Reshaping a minibinder against a MerR-type protein

The binder covers a largely nonpolar patch of an HTH merR-type domain-containing protein from Pseudomonadota. Helices form part of this surface, together with an extended stretch near the target's N terminus and a loop toward its C terminus. Nothing here has been tested at the bench, so all structures and effects on binding are computed predictions.

Target sequence: MPGFAVIQFTQDQMRALTGVSSETVRHWRKTIPYLATKTGKAARFSFADLVGLAVTHELVNSLGVHIGTISGGVDTLFRLLEESAAPVLEGGIAIITPTAASVCDSGSWGIDPSASPTLAIPLNPLISRLQQHVLPVAPSPSQTSLPFPPEAVRSRA

Starting binder, 84 residues: SDEFRRRLRELREEYKDASFEVRSFFYVAANFFMLSLGEDLIVEPSEDSFIVKDKDGEVLVEAYDPKEIEIAKRLYEIFKDERQ

The predicted pose of the binder on its target:
């Protein structure tokens, strides 16, 4: 049976694609067990790993969530994404609490009034940003608010 | 270069209506080759696989599906020409 293709990125390549600084990754490796195994010059990151990093980056930088508070949920998320099929990633919403995570279909996502607070991060915009590194597509409405587009950073020959 | 970007965009257009899996592989593989332009890679294309290794022999890309192999070979040709 044909298997799913494997493409592995170095730590430098991961930083170029996700925008997560070296200092931040070093900090997260101390707090998130899944990432702790991805250390040294031999560390490699799959695309699913890049998605998990992008979600974590949104939680910390866009929503202001402390990494220590959410580390259990983020660890679970990385492990779920590693196992996820591509169709789940395409339509999925990451649902994250301090201790747990799940990925649900956008059509089934809803607010349960009796549930504890959760964080919900749609995956498609993050996947789209990761995929645009080589060839930017037309800007989304959120990108049109920038004074200058963040264009191809490594566009020299 | 302008020719390089044009070739990539033309190839992207060929897959625009393909499945999410195919489009995703295209973009991930394109990013891999772009970020690896300055690296010495060992590229081993064949009828039933497309494998890329670094100079130390560590496997970086493994593709076995015929469509993934096709995409990887076409991307490799574009990036190989740009390296020259």
């Amino acid at each position: 049976m044909p298997g799913f293709a494997v493409i592995q990125f170095t730590q430098d390549q991961m930083r170029a694609l996700t925008g997560v600084s070296s200092e931040t990754v070093r900090h997260w490796r101390k707090t998130i067990p899944y990432l702790a195994t991805k250390t040294g010059k031999a560390a490699r990151f799959s695309f699913a790993d890049l998605v998990g990093l992008a979600v974590t980056h949104e939680l910390v930088n866009s929503l202001g969530v402390h990494i220590g508070t959410i580390s259990g949920g983020v660890d679970t998320l990385f492990r779920l994404l590693e196992e996820s099929a591509a169709p789940v990633l395409e339509g999925g919403i990451a649902i994250i609490t301090p201790t747990a995570a799940s990925v649900c279909d956008s059509g089934s996502w809803g607010i349960d009034p009796s549930a504890s607070p959760t964080l919900a991060i749609p995956l498609n915009p993050l996947i789209s940003r990761l995929q645009q590194h080589v060839l930017p597509v037309a800007p989304s409405p959120s990108q049109t608010s920038l004074p200058f587009p963040p264009e191809a950073v490594r566009s020299r020959a | 270069s302008d020719e390089f970007r044009r070739r990539l965009r033309e190839l992207r257009e060929e897959y625009k209506d393909a499945s999410f899996e195919v489009r995703s592989f295209f973009y991930v593989a394109a990013n891999f080759f772009m970020l690896s332009l300055g690296e010495d890679l060992i590229v081993e294309p064949s009828e039933d696989s497309f494998i890329v290794k670094d100079k130390d022999g560590e496997v970086l890309v493994e593709a076995y599906d015929p469509k993934e192999i096709e995409i990887a070979k076409r991307l490799y040709e574009i990036f190989k020409d740009e390296r020259q």

The binder's second helix lies across the patch, meeting target Ile7, Phe9, Leu17, Phe47 and Gln131. Its third strand pairs with the backbone of target Val6 and Gln8, and its first helix rests against target Leu135. Each variant is made from, and compared with, the best design so far, called the template.

With V61S, predicted binding weakens sharply. Binder Val61, in the third strand, packs against target Ile7, whereas the serine variant cannot be placed on the target with confidence. Serine is small, polar and less suited to a strand, so it probably gives up both nonpolar contact and support for the backbone pairing.

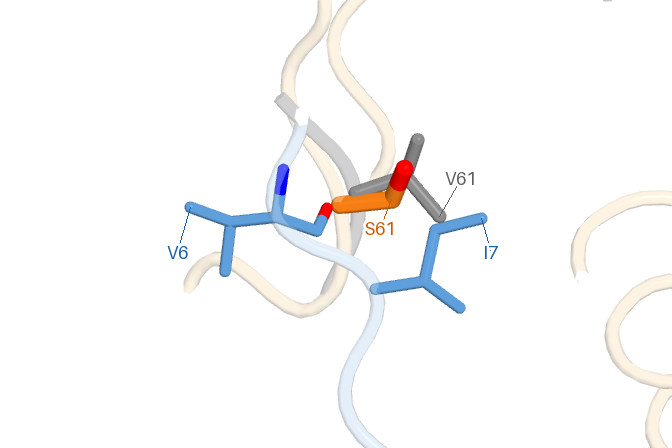
V61S laid onto the template's pose near target Val6 and Ile7, with the old side chain gray, the new one orange and target residues blue. Here and below, any dashes link polar atoms that lie close in one sampled model; the text goes by what most predictions agree on, which may be fewer bonds.

Following A30P, the binder is expected to bind much less tightly. Binder Ala30 only grazes target Val134, yet with proline no reliable complex emerges. Proline lacks the amide hydrogen that helical hydrogen bonding needs, so it may distort the second helix, which carries much of the interface.

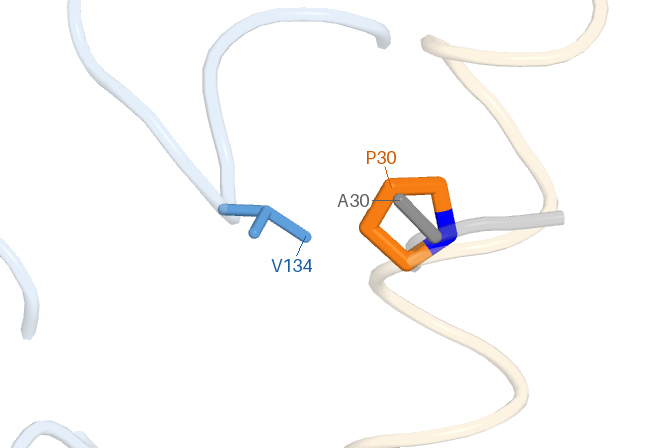
A30P laid onto the template's pose, beside target Val134.

In silico, Y27T should lower affinity for the target. Binder Tyr27 rests against target Gln131, and the threonine variant has no well-defined placement. A short, branched side chain probably cannot cover what the ring does, and it is less at home in the second helix.

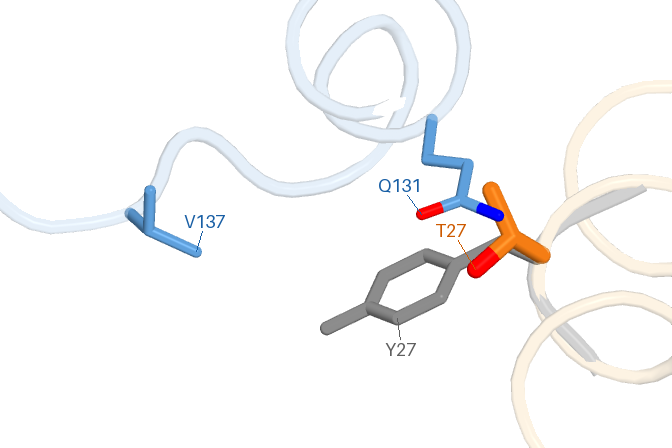
Y27T laid onto the template's pose, with target Gln131 and Val137.

The V61F variant's modelled engagement with the target likely fades. Phenylalanine still meets target Ile7, but the binder shifts: its Phe20 gains contact with target Leu89, while its Asn31 loses a hydrogen bond to the backbone of target Val134. Since serine also fares badly, this position seems to need a nonpolar side chain of modest size.

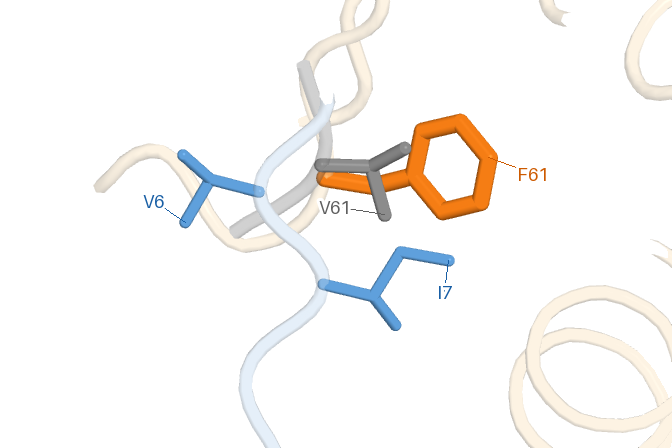
V61F beside target Val6 and Ile7.

E68Q leaves the binder's predicted hold on the target about as it was. Binder Glu68, in the third helix, lies against target Ala5, while glutamine just brushes target Gly3. Neither the charge nor that contact appears to matter much, and the template keeps glutamate.

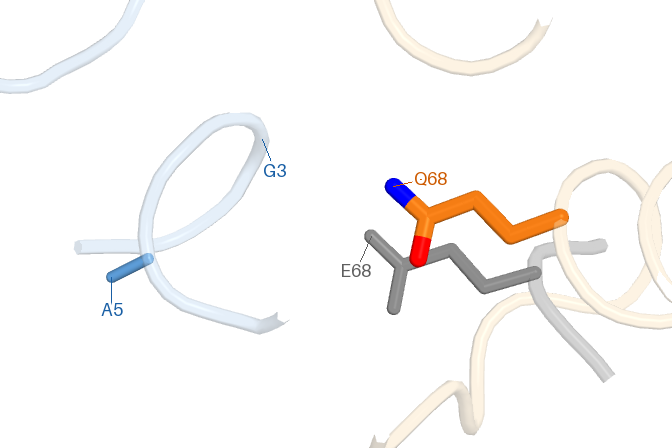
E68Q with target Gly3 and Ala5.

With I42T, computed binding holds steady. Neither residue at this position in the binder's first strand makes lasting contact with the target. Binder Glu68 gains a hydrogen bond to the backbone of target Ala5, without evident benefit, and the change is not kept.

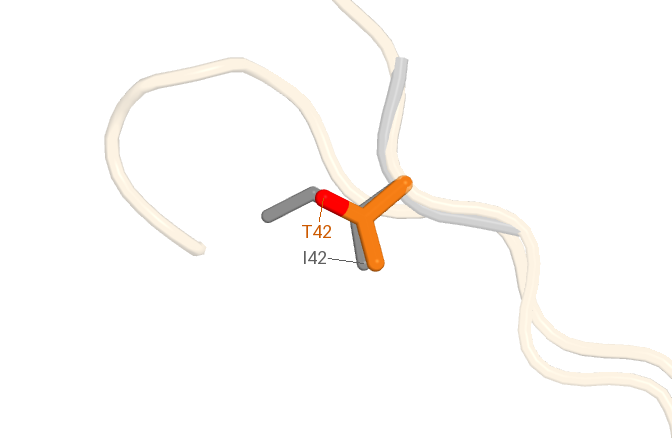
I42T, with the template laid onto the new pose and no target residue near enough to draw.

Following A63W, the binder is predicted to bind far less tightly. Binder Ala63, in the third strand, lightly touches target Ala5, and the tryptophan variant yields no trustworthy pose. There may be too little room for an indole ring beside the paired backbones.

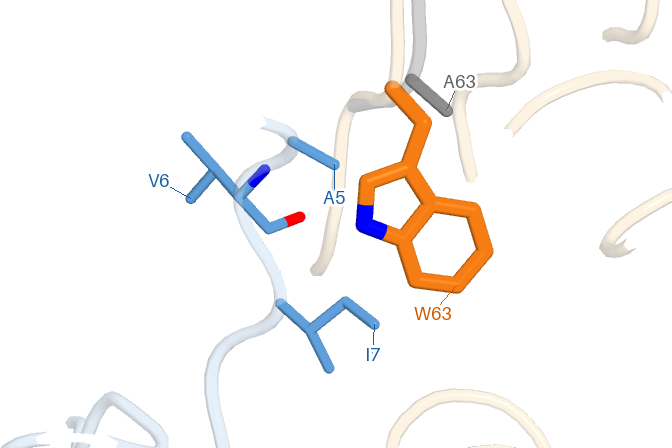
A63W laid onto the template's pose, near target Ala5, Val6 and Ile7.

In silico, R5F should raise affinity substantially. Binder Arg5, in the first helix, has no persistent target contact, whereas phenylalanine skims target Val134 and Leu135. A nonpolar ring plausibly suits this greasy loop better than a charged group, though such light contact does not fully explain so large a gain. This variant becomes the template.

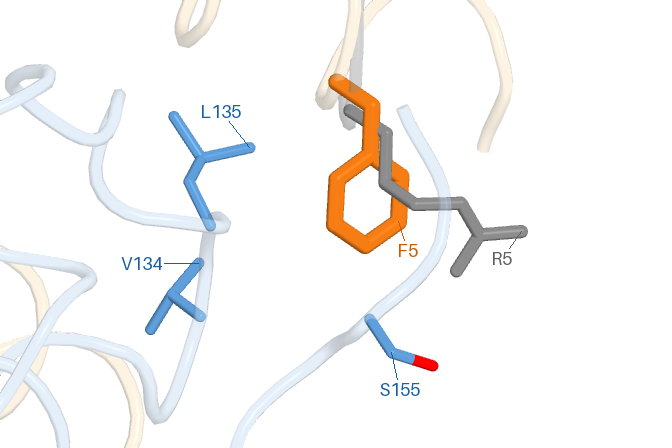
R5F with target Val134, Leu135 and Ser155.

The N31L variant's engagement with the target is predicted to fade steeply. Binder Asn31, in the second helix, touches target Leu17 and hydrogen bonds to the backbone of target Leu130 and Val134. Leucine packs against target Phe9, Leu17, Phe47 and Val134, but its side chain cannot make those bonds. The pose shifts, and the losses include the salt bridge from binder Arg23 to target Glu90 and the hydrogen bond from binder Ser24 to target Gln131. The amide probably holds the helix in register, a job that extra nonpolar contact does not replace.

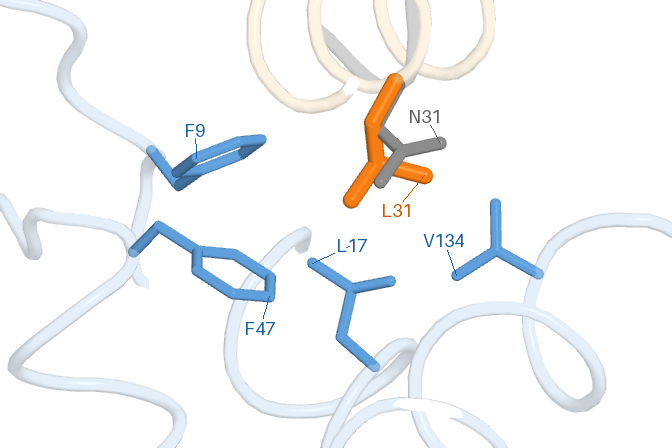
N31L, with the template laid onto the new pose, among target Phe9, Leu17, Phe47 and Val134.

L60I leaves the modelled hold on the target essentially unchanged. Binder residue 60 pairs with target Gln8 through its backbone, a bond that either side chain allows. Isoleucine adds packing against target Arg44, and other contacts appear elsewhere, but they bring no clear advantage and leucine stays.

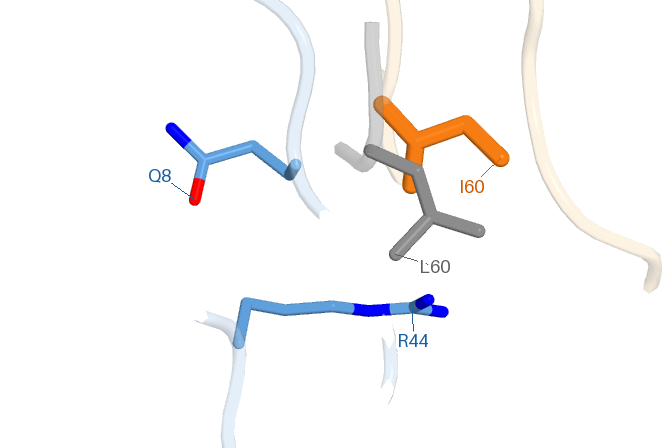
L60I beside target Gln8 and Arg44.

With L35Y, predicted binding weakens greatly. Binder Leu35, in the second helix, fits against target Gln13, Leu17 and His133. Tyrosine keeps the backbone hydrogen bond to target Gln13 and much of the packing, but trades target His133 for Ala16. Its longer, polar-tipped ring may fit this spot poorly, although the contacts alone do not account for the size of the drop.

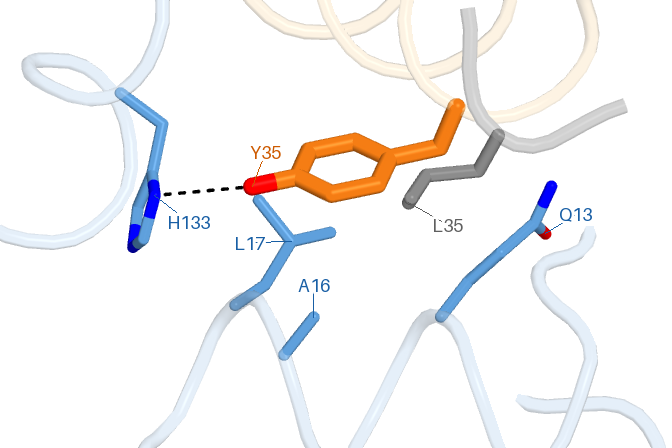
L35Y among target Gln13, Ala16, Leu17 and His133.

Following A29I, the binder is expected to bind less tightly. Binder Ala29 scarcely reaches target Ile7. Isoleucine packs against it, but binder Phe26 loses contact with target Leu135. The added bulk may nudge the second helix, so that a local gain carries a cost elsewhere.

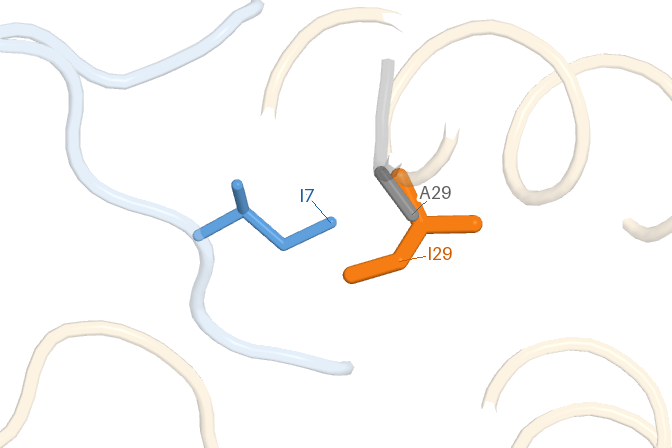
A29I beside target Ile7.

In silico, S24N should raise affinity for the target. Binder Ser24, in the second helix, hydrogen bonds to target Gln131. Asparagine preserves that bond and also reaches target Phe47, while binder Glu21 picks up contact with target Phe4. The benefit probably comes from filling more space without giving up the polar partner. S24N joins R5F in the template.

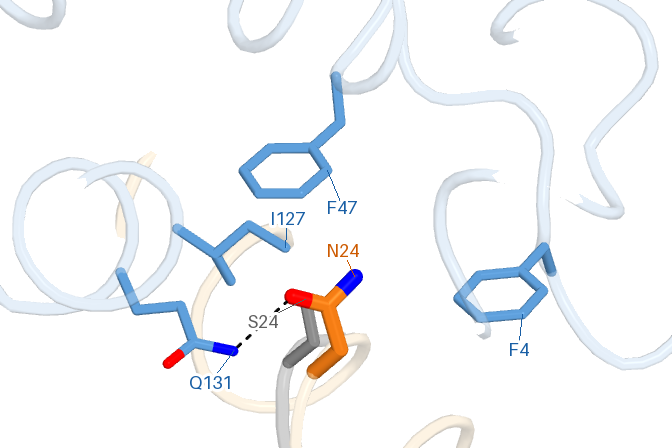
S24N with target Phe4, Phe47, Ile127 and Gln131.

The F5M variant's computed engagement with the target likely remains steady. Binder Phe5 brushes target Val134, Leu135 and Pro136, and methionine retains the light contact with the first two. This suggests that nonpolar character matters more here than aromaticity. The template keeps phenylalanine.

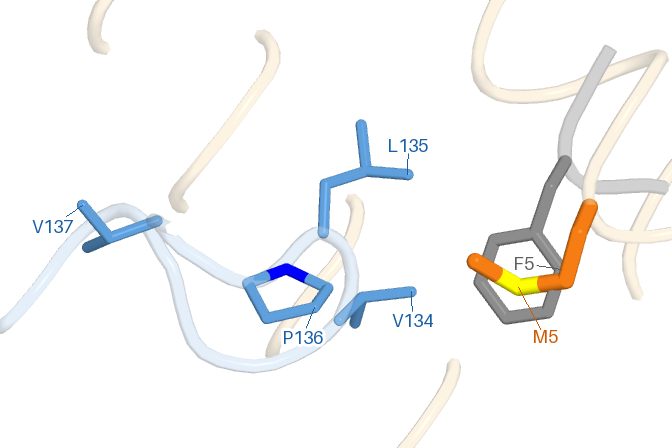
F5M near target Val134, Leu135, Pro136 and Val137.

L60V leaves the predicted hold on the target much as it was. The backbone bond to target Gln8 persists, although binder Glu21 loses its contact with target Phe4. Leucine, isoleucine and valine all serve about equally, as would fit a position that works mainly through its backbone. The change is not carried forward.

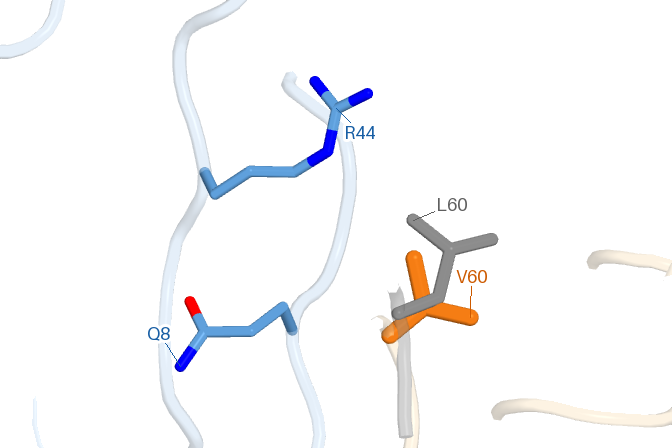
L60V beside target Gln8 and Arg44.

The best design is R5F/S24N, which has a confidently modelled interface and is predicted to bind far better than the starting binder.

Final sequence: SDEFFRRLRELREEYKDASFEVRNFFYVAANFFMLSLGEDLIVEPSEDSFIVKDKDGEVLVEAYDPKEIEIAKRLYEIFKDERQ

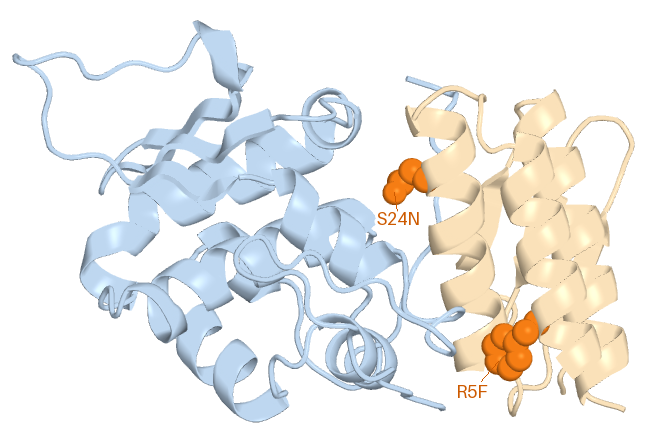
The final complex, with the target pale blue, the binder pale orange and the side chains changed by R5F/S24N as orange spheres.

The predictions favor a binder that lays a mostly nonpolar helix across this target and secures it with well-placed polar groups. Binder Phe25, Val28 and Phe32 cover target Ile7 and its neighbors, while binder Arg23 and Asp54 form salt bridges with target Glu90 and Arg44, respectively, though no variant tests these positions. Along the helix, the preferred residues are asparagine at 31 to bond with the target backbone, asparagine at 24 to reach target Gln131 and Phe47, tyrosine over threonine at 27, and leucine over tyrosine at 35.

Beyond that helix, they favor a sizeable nonpolar residue, phenylalanine or methionine, at binder position 5, facing target Val134 and Leu135. In the pairing strand, valine is preferred at 61, while 60 accepts any of the branched aliphatic residues tried. They disfavor proline within the interface helix, added bulk at binder positions 29, 35, 61 and 63, serine at 61, and exchanging the hydrogen bonding at 31 for nonpolar contact.